Researcher: What surface does the binder cover?

Modeller: A patch of helices, strands and loop on a putative pre-16S rRNA nuclease from Aeriscardovia sp., with an acidic region beside a more hydrophobic one. All structures and outcomes here are computed, not measured.

Researcher: The target sequence is: MKCMGVDLGKRRIGLALGESESLMAWPLRTVEAGGDPFFALDEVSEIAIEEGVGLVAVGLPLNMDGSFGPSARAALRWKEAFEKMVPCRVETADERLTTLSAHRELESMGMRANRHMRVVDQLSAVMILQSAMERERGRKSAGSGQ

The starting antibody Fv is: VH: QVQLQESGPGLVKPSGTLSLTCAVSGGSIRSSFDKTWVRQPPGRGLEWIGEILRRGITNYNPSLKSRVTISVDQSKSQFSLKLTSVTAADTAVYYCLRDRGSKAAWGQGTLVTVSS VL: DIQLTQSPSSLSASVGDRVTITCRASQSIIIFLNWYQQKPGKAPKFLIFSAKFLQSGVPSRFSGGGSGTDFTLTISSLQPEDFATYYCQQTVSTPYTFGQGTKVEIK

Modelled complex:
């Protein structure tokens, strides 16, 4: 099944594609949001439909203690609007650890060399999508013994 | 299937303006994919010229930036390239393409010769 | 601008040979590298995206690898239709530069 990962941001939205059967995910593109991710709802919906995805995983930016902040609440509102625009299943994915991993990877490669940061959002989207697909496989593996 | 076709004059005089259009069929020009121009001088490698994004944001190769304009005409399902003050060094096959990350559709290419 | 240097610039090989082409970036491009095949008189054809993922319809004898600054394109068993010039391209930052190309000639 083809899947899409979404890393929401006010200025930019990172997108990734993947195949759930192979657990492979890769960067797709960055969508400009102009300060409000709701301005990009139609563009992201068009991409999801054109790619024929069966699952979209939207990053949920919880506070590090797991509580809901303004960003997490905004992500839930965006997800609710997005669900009405696409024919596929839409889920949230906890992005607390995926965001930190993306930043560590860029630091190891030299931040000055990577000042064009559109790719950060795409890498975060890849990690969000990988986490969602791995969680789905984990649920199937645990359930298959039952 | 999305199809791309370049058109425009094949011969341009030095100091003139190179003008090309790319017609997009089999899909919406308004969609989120990047509209891009690439060129290849005869017997040489590929050079990225620039792009225009859905929201009208343009990115140009700095080596060409002052001379390049990329624009979209949604009513005609076309996007265009203008390159001003051309010289013999601008002689190349010009390609338009629709870039969607893991998918790219290339036009067939059109040779533009800069000669008096 | 990020420079991409391909090696070798050209090579000759026999049908059935294993061919490896390298692309080196002047700074890290993470995994944001594409590979293209171009036959004479034709537009480039998309082969590999994000360093290692094959475009739909590309034969499995093609594979890509690497990350950071060093990347490879491998043809495991060269076929007569693989005679072409191969280009890498980075997509980390504009201008999205190409390598200078590697011409593969079949003996």
């Amino acid at each position: 099944m083809k899947c899409m990962g979404v890393d929401l941001g006010k200025r930019r939205i990172g997108l990734a594609l993947g195949e759930s059967e192979s657990l492979m995910a890769w960067p797709l593109r960055t969508v400009e949001a102009g300060g409000d991710p709701f301005f990009a709802l139609d563009e992201v919906s068009e991409i999801a439909i054109e790619e024929g995805v069966g699952l979209v995983a939207v990053g949920l930016p919880l506070n590090m203690d797991g509580s809901f902040g303004p960003s997490a609440r905004a992500a839930l509102r965006w997800k609710e609007a997005f669900e009405k625009m696409v024919p596929c299943r839409v889920e949230t994915a906890d992005e607390r650890l995926t965001t930190l991993s993306a930043h560590r990877e860029l630091e190891s490669m030299g931040m000055r060399a990577n000042r064009h940061m559109r790719v950060v959002d795409q890498l975060s989207a890849v990690m969000i999508l990988q986490s969602a697909m791995e969680r789905e496989r984990g649920r199937k593996s645990a359930g298959s013994g039952q | 299937q999305v199809q791309l076709q370049e058109s425009g004059p094949g011969l341009v005089k030095p100091s003139g303006t190179l003008s090309l259009t790319c017609a997009v069929s089999g899909g919406s020009i308004r969609s989120s994919f990047d509209k891009t121009w690439v060129r290849q001088p005869p017997g040489r490698g590929l050079e990225w010229i620039g792009e225009i994004l859905r929201r009208g944001i343009t990115n140009y190769n700095p080596s060409l930036k002052s001379r390049v304009t990329i624009s979209v005409d949604q009513s005609k399902s076309q996007f265009s390239l203008k390159l001003t003050s051309v010289t013999a060094a601008d002689t190349a096959v010009y390609y338009c393409l629709r870039d969607r990350g893991s998918k790219a559709a290339w036009g067939q290419g059109t040779l533009v010769t800069v000669s008096s | 601008d990020i420079q991409l240097t391909q090696s070798p610039s050209s090579l000759s090989a026999s049908v059935g040979d294993r061919v490896t082409i390298t692309c080196r970036a002047s700074q890290s491009i993470i995994i944001f590298l594409n590979w293209y095949q171009q036959k004479p008189g034709k537009a480039p054809k998309f082969l590999i995206f994000s360093a290692k993922f094959l475009q739909s319809g590309v034969p499995s004898r093609f594979s890509g690898g690497g990350s950071g600054t060093d990347f490879t394109l491998t043809i495991s068993s060269l076929q007569p239709e693989d005679f072409a010039t191969y280009y890498c391209q980075q997509t980390v930052s504009t201008p999205y530069t190409f390598g200078q190309g590697t011409k593969v000639e079949i003996k």

Modeller: Numbering runs sequentially along each chain, without an antibody scheme. Binder residues are marked VH or VL; the rest are the target's.

Researcher: True or false: VH p.Phe33Tyr + VL p.Val92Phe + VL p.Thr94Tyr is predicted to bind less tightly than the starting design.

Modeller: False; predicted binding is tighter. VH Tyr33 rests against Glu50, whereas phenylalanine only grazed Arg29. VL Phe92 keeps valine's contact with Val119 and adds Leu106, Met111 and His116, plausibly covering more nonpolar surface. VL position 94 still skims Arg118. Elsewhere, VH Asp99 loses a backbone hydrogen bond to Arg29, and VH Arg100 its packing against Glu50. No replacement earns sole credit, and all three enter the baseline, the best design so far.

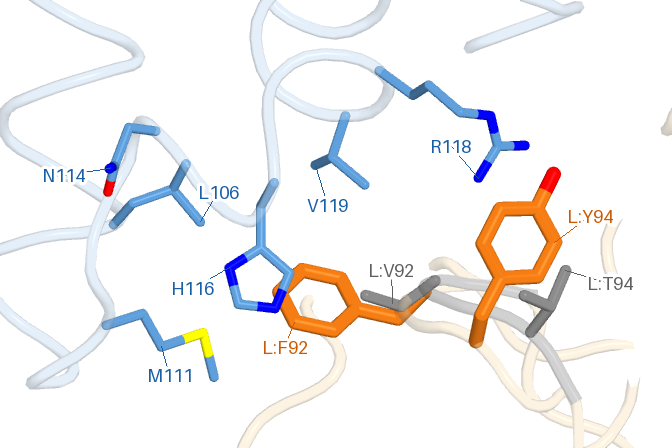
VL p.Val92Phe + VL p.Thr94Tyr, with old side chains gray, new ones orange, and target residues including Leu106, Met111, His116, Arg118 and Val119 blue. Here and below, any dashes link polar atoms that lie close in one sampled model; the discussion ignores those that don't recur across predictions.

Researcher: Is binding worse or better with VH p.Leu53Asn + VL p.Ser93Asp?

Modeller: Better, by prediction, and both join the baseline. VL Asp93 settles against His116, which serine hardly reached, and a carboxylate may suit that polar ring. VH position 53 only brushes Glu32 either way, though its contribution cannot be excluded.

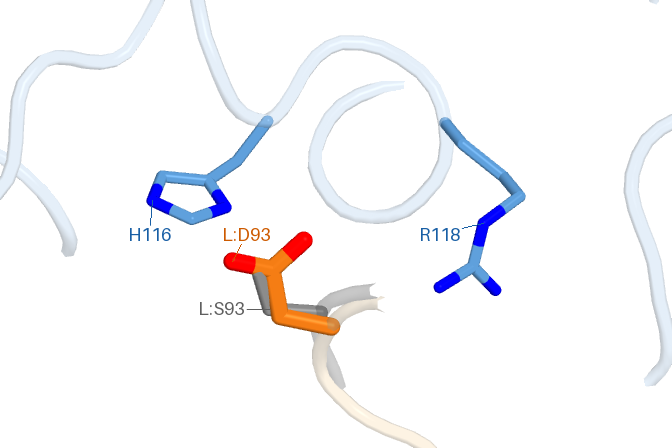
VL p.Ser93Asp with target His116 and Arg118.

Researcher: What would you anticipate from VH p.Ser102Asn + VH p.Ala104Gln?

Modeller: Essentially no change in predicted binding, so the baseline stays. VH Ser102 lightly touches Trp26 and Leu28, while asparagine lies against Leu28 and hydrogen-bonds to Glu51. That bond may merely repay the cost of displacing water. VH position 104 makes no lasting contact in either form.

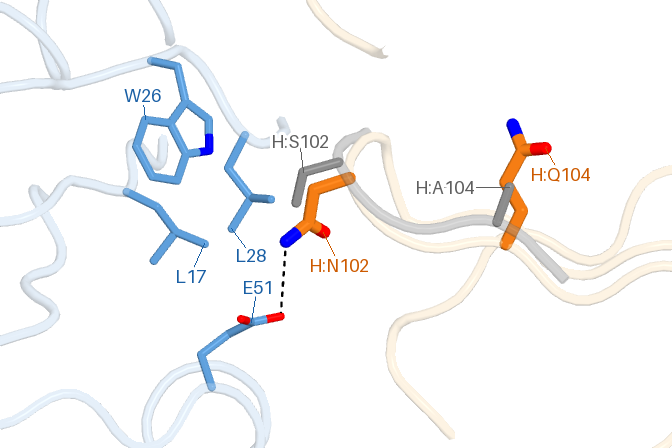
VH p.Ser102Asn + VH p.Ala104Gln with target Leu17, Trp26, Leu28 and Glu51.

Researcher: What does VH p.Ser102Asn + VL p.Gln55Glu do to binding?

Modeller: Nothing notable; modelled binding holds steady. VH Asn102 again meets Leu28 and Glu51, and neither side chain at VL position 55 engages the target consistently. The pair is not kept.

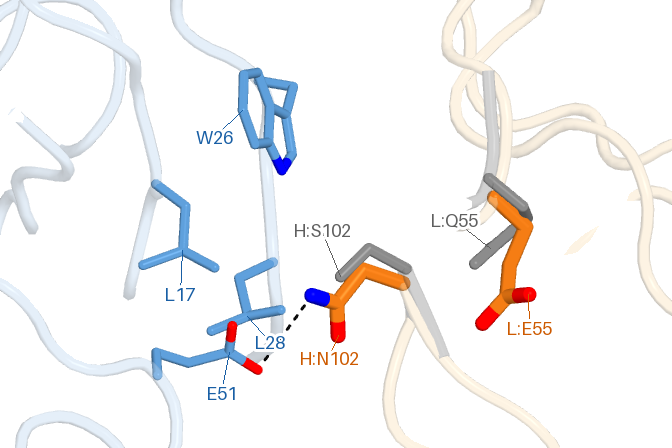
VH p.Ser102Asn + VL p.Gln55Glu with target Leu17, Trp26, Leu28 and Glu51.

Researcher: Is the effect of VH p.Arg55Tyr + VH p.Arg100Lys on affinity positive, negative or null?

Modeller: Negative, as computed, so both arginines stay. VH Arg55 has a salt bridge to Glu43 and a hydrogen bond to the Phe39 backbone; tyrosine instead hydrogen-bonds to Glu43 and leans on Glu32. VH Lys100 keeps the Glu51 salt bridge but loses the one to Glu50, along with packing against Leu28's neighbour Arg29 and against Ile47. Arginine's broad guanidinium probably spans adjacent acids better than lysine's amine.

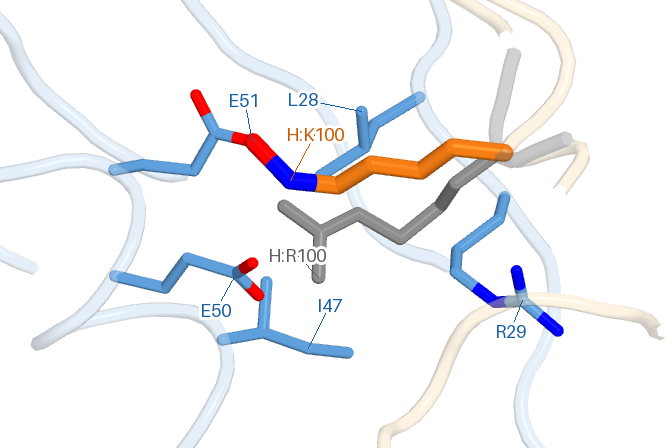
VH p.Arg100Lys with target Arg29, Ile47, Glu50 and Glu51.

Researcher: True or false: VL p.Ser50Leu + VL p.Phe53Met binds less tightly than the baseline.

Modeller: True, far less tightly in the prediction, and it is dropped. In the baseline, VL Phe53 lies against Met24 and Trp26, and VL Ser50 skims Trp26 and Pro27. The variant cannot be placed reliably, so its contacts are unknown. Lost aromatic packing and crowding by leucine are both possible.

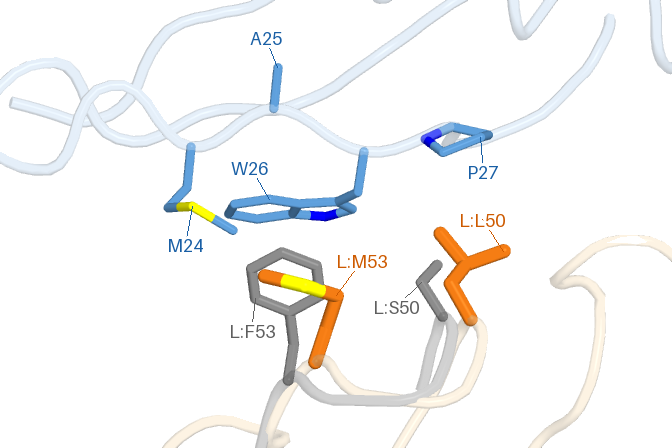
VL p.Ser50Leu + VL p.Phe53Met with target Met24, Ala25, Trp26 and Pro27.

Researcher: Is binding worse or better with VL p.Ile30Val + VL p.Ile31Met + VL p.Ser50Thr?

Modeller: Worse, as modelled, leaving the baseline in place. The shorter VL Val30 keeps Met109 but loses Leu106, and VL Ser28 slips off Met109. VL Met31 preserves the contact with Pro27, which VL Thr50 now also presses against. Thinner hydrophobic coverage of the helix may outweigh that addition.

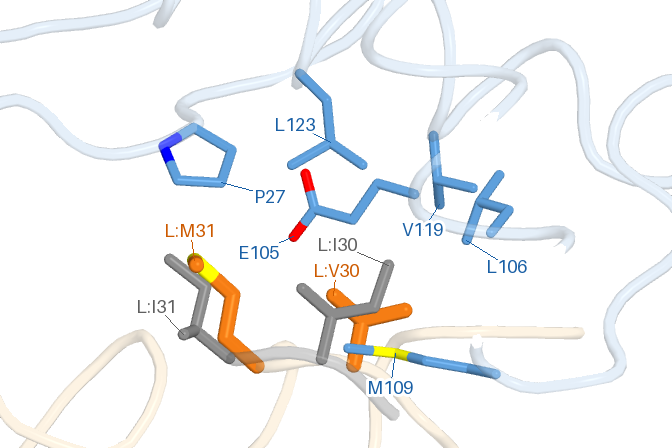
VL p.Ile30Val + VL p.Ile31Met with target Pro27, Leu106, Met109 and Leu123.

Researcher: If you tried VL p.Ser50Met + VL p.Thr91Tyr, what would you expect?

Modeller: A large decline in predicted binding, so neither is adopted. In the baseline, VL Thr91 makes a backbone hydrogen bond to Arg118, and VL Ser50 sits just off Trp26 and Pro27. No trustworthy arrangement emerges for the variant. Both replacements add bulk, so crowding is a reasonable guess.

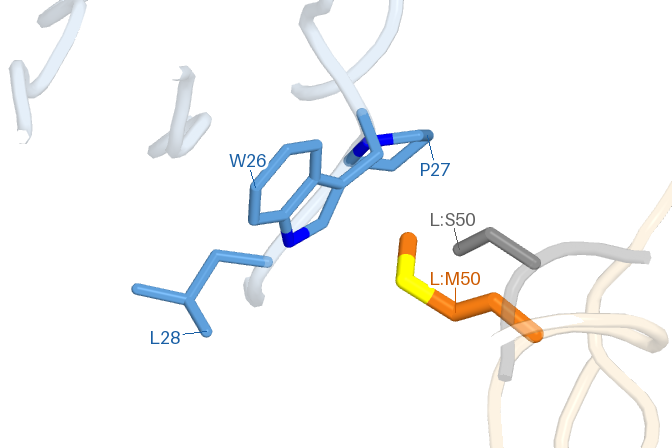
VL p.Ser50Met with target Trp26, Pro27 and Leu28.

Researcher: What does VH p.Lys35Trp + VH p.Ser102Asn do to binding?

Modeller: It strengthens predicted binding, and this becomes the baseline. VH position 35 has no stable target contact before or after, while VH Asn102 firms up serine's light touch on Leu28. Nearby, VH Tyr33 gains a backbone hydrogen bond to Arg29, VH Arg100 reaches Leu28, and VH Gly101 pairs backbone to backbone with Leu28. Since the earlier steps with this asparagine were neutral, tryptophan may help by reshaping the loops, though it is never tested alone.

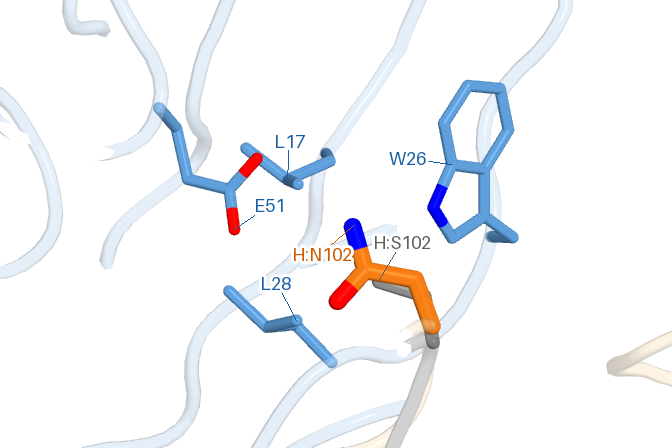
VH p.Ser102Asn with target Leu17, Trp26, Leu28 and Glu51.

Researcher: Is the effect of VH p.Ile57Leu + VL p.Phe49Tyr + VL p.Phe92Glu positive, negative or null?

Modeller: Negative for computed affinity, so none is kept. VH Leu57 retains the contact with Glu32, and VL Tyr49 that with Trp26. VL Glu92 keeps Met111 and the backbone bond to Arg118, but trades packing against His116 for a hydrogen bond and loses Val119. VH Arg100 also leaves Leu28. A charge probably suits the patch around Val119 less than a phenyl ring does.

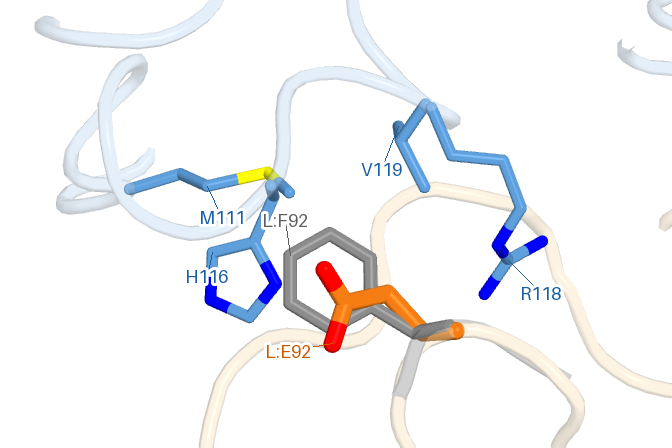
VL p.Phe92Glu with target Met111, His116, Arg118 and Val119.

Researcher: True or false: VH p.Arg100Tyr + VH p.Gly101Ile binds less tightly than the baseline.

Modeller: True; predicted binding is weaker, and the baseline stands. VH Tyr100 still meets Leu28 and Arg29 but loses Ile47, and a hydrogen bond to Glu51 replaces the salt bridges. VH Ile101 touches Pro27 and Leu28 without glycine's backbone pairing. VH Tyr33 loses its bond to Arg29, and VH Asn102 its contact with Leu28. The added nonpolar contact seems unable to replace these polar links.

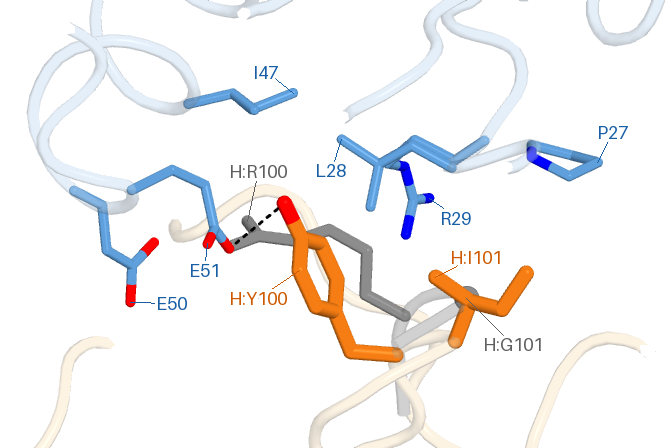
VH p.Arg100Tyr + VH p.Gly101Ile with target Pro27, Leu28, Arg29, Glu50 and Glu51.

Researcher: Is binding worse or better with VH p.Arg30Ser + VH p.Ala104Gln + VL p.Lys52Ser?

Modeller: Neither; the prediction is about the same, and the baseline stays. None of these positions holds a steady contact in the baseline or the variant, although VH Arg30 paired with Asp42 in the starting design. VH Tyr33 loses its Arg29 bond and Glu50 packing, and VH Arg100 loses Leu28. The contacts do not explain why that costs so little.

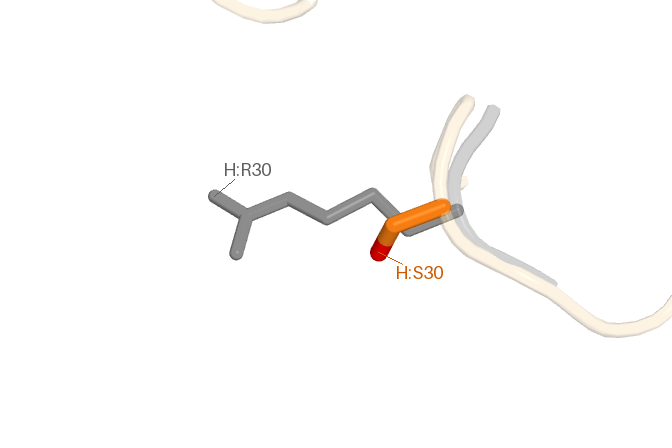
VH p.Arg30Ser, with no target residue near enough to draw.

Researcher: What outcome would you anticipate for VH p.Arg55Leu + VH p.Lys103Arg?

Modeller: Essentially no change in modelled binding, and neither is carried forward. VH Leu55 gives up Phe39 and Glu43 for Glu32. VH Arg103 keeps the Glu51 salt bridge but approaches the like-charged Lys2. The links from VH Arg54 to Asp42 and VH Gly101 to Leu28 also go. These losses would suggest a decline, so the contacts leave this unexplained, but VH Arg55 appears replaceable here.

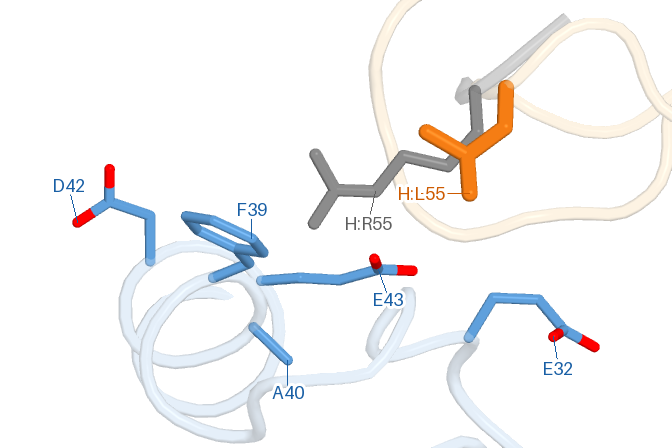
VH p.Arg55Leu with target Glu32, Phe39, Asp42 and Glu43.

Researcher: What does VH p.Arg54Glu + VH p.Arg100Val do to binding?

Modeller: It greatly weakens predicted binding and is discarded. VH Glu54 loses the salt bridges to Asp42 and Glu46 and puts a negative charge near Glu43. VH Val100 loses Ile47, Glu50 and Glu51 and only grazes Leu28 and Arg29. Hydrogen bonds from VH Ser32 to Arg29 and Glu43, and from VH Tyr33 to Arg29, vanish too. New salt bridges, VH Arg98 to Glu50 and VL Asp93 to Arg115, do not compensate. The likely cause is lost charge complementarity along the acidic helix.

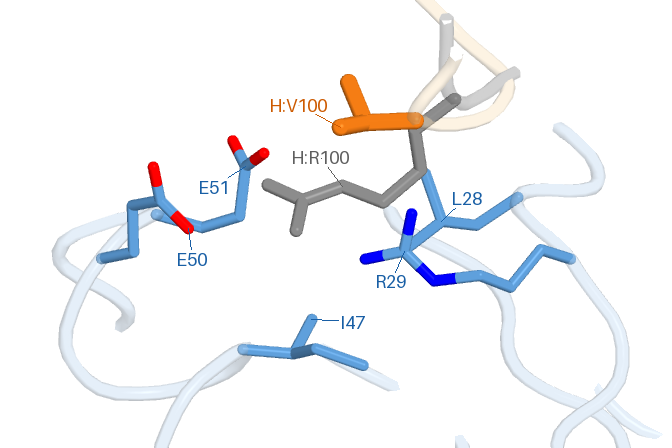
VH p.Arg100Val with target Leu28, Arg29, Ile47, Glu50 and Glu51.

Researcher: Is the effect of VH p.Asn102Asp + VL p.Tyr94Thr positive, negative or null?

Modeller: Roughly null for predicted affinity, so the baseline holds. VH Asp102 keeps Leu28 but sits near the like-charged Glu51, and VL Thr94 drops a faint touch on Arg118. VL Phe92 and VL Asp93 gain Met117, and the latter pairs with Arg115. Meanwhile VH Arg54 loses Asp42, VH Arg100 loses Ile47 and VL Phe92 loses His116. Gains and losses may cancel.

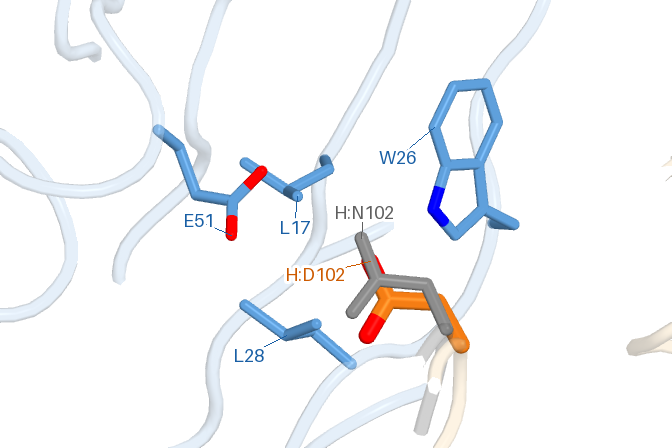
VH p.Asn102Asp with target Leu17, Trp26, Leu28 and Glu51.

Researcher: Which design is best overall?

Modeller: The one from step nine, carrying VH p.Phe33Tyr + VH p.Lys35Trp + VH p.Leu53Asn + VH p.Ser102Asn + VL p.Val92Phe + VL p.Ser93Asp + VL p.Thr94Tyr. It is predicted to bind far better than the start, with a confidently modelled interface. Its sequence is: VH: QVQLQESGPGLVKPSGTLSLTCAVSGGSIRSSYDWTWVRQPPGRGLEWIGEINRRGITNYNPSLKSRVTISVDQSKSQFSLKLTSVTAADTAVYYCLRDRGNKAAWGQGTLVTVSS VL: DIQLTQSPSSLSASVGDRVTITCRASQSIIIFLNWYQQKPGKAPKFLIFSAKFLQSGVPSRFSGGGSGTDFTLTISSLQPEDFATYYCQQTFDYPYTFGQGTKVEIK

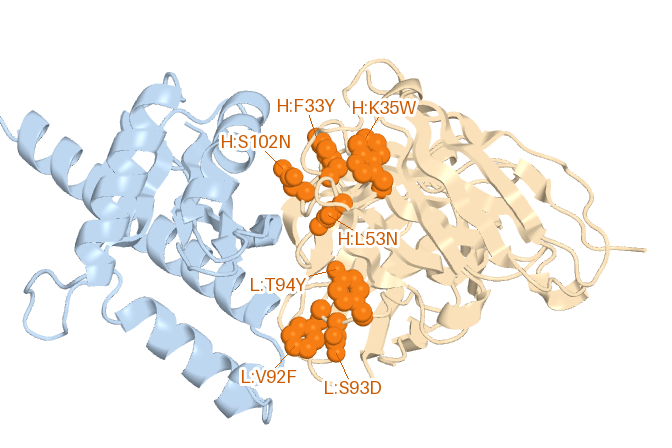
The whole final complex, target pale blue and binder pale orange, with side chains that differ from the start as orange spheres.

Researcher: What does this target want from a binder?

Modeller: The predictions favor positive side chains along the acidic helix: VH Arg54 at Asp42 and Glu46, VH Arg100 at Glu50 and Glu51, and lysine or arginine at VH position 103. Beside Leu28 and Arg29 they favor polar links from VH Ser32, VH Tyr33, VH Asp34 and the backbone of VH Gly101. The hydrophobic region takes large nonpolar side chains: VL Ile30 at Leu106 and Met109, VL Phe32 and VL Phe92 around Val119, and VL Phe49 and VL Phe53 at Trp26.

Because replacements come in groups, the cautions are inferences. The predictions disfavor removing VH Arg54 or VH Arg100, enlarging VL Ser50, VL Thr91 or VH Gly101, shortening VL Ile30, and giving up the rings of VL Phe53 or VL Phe92.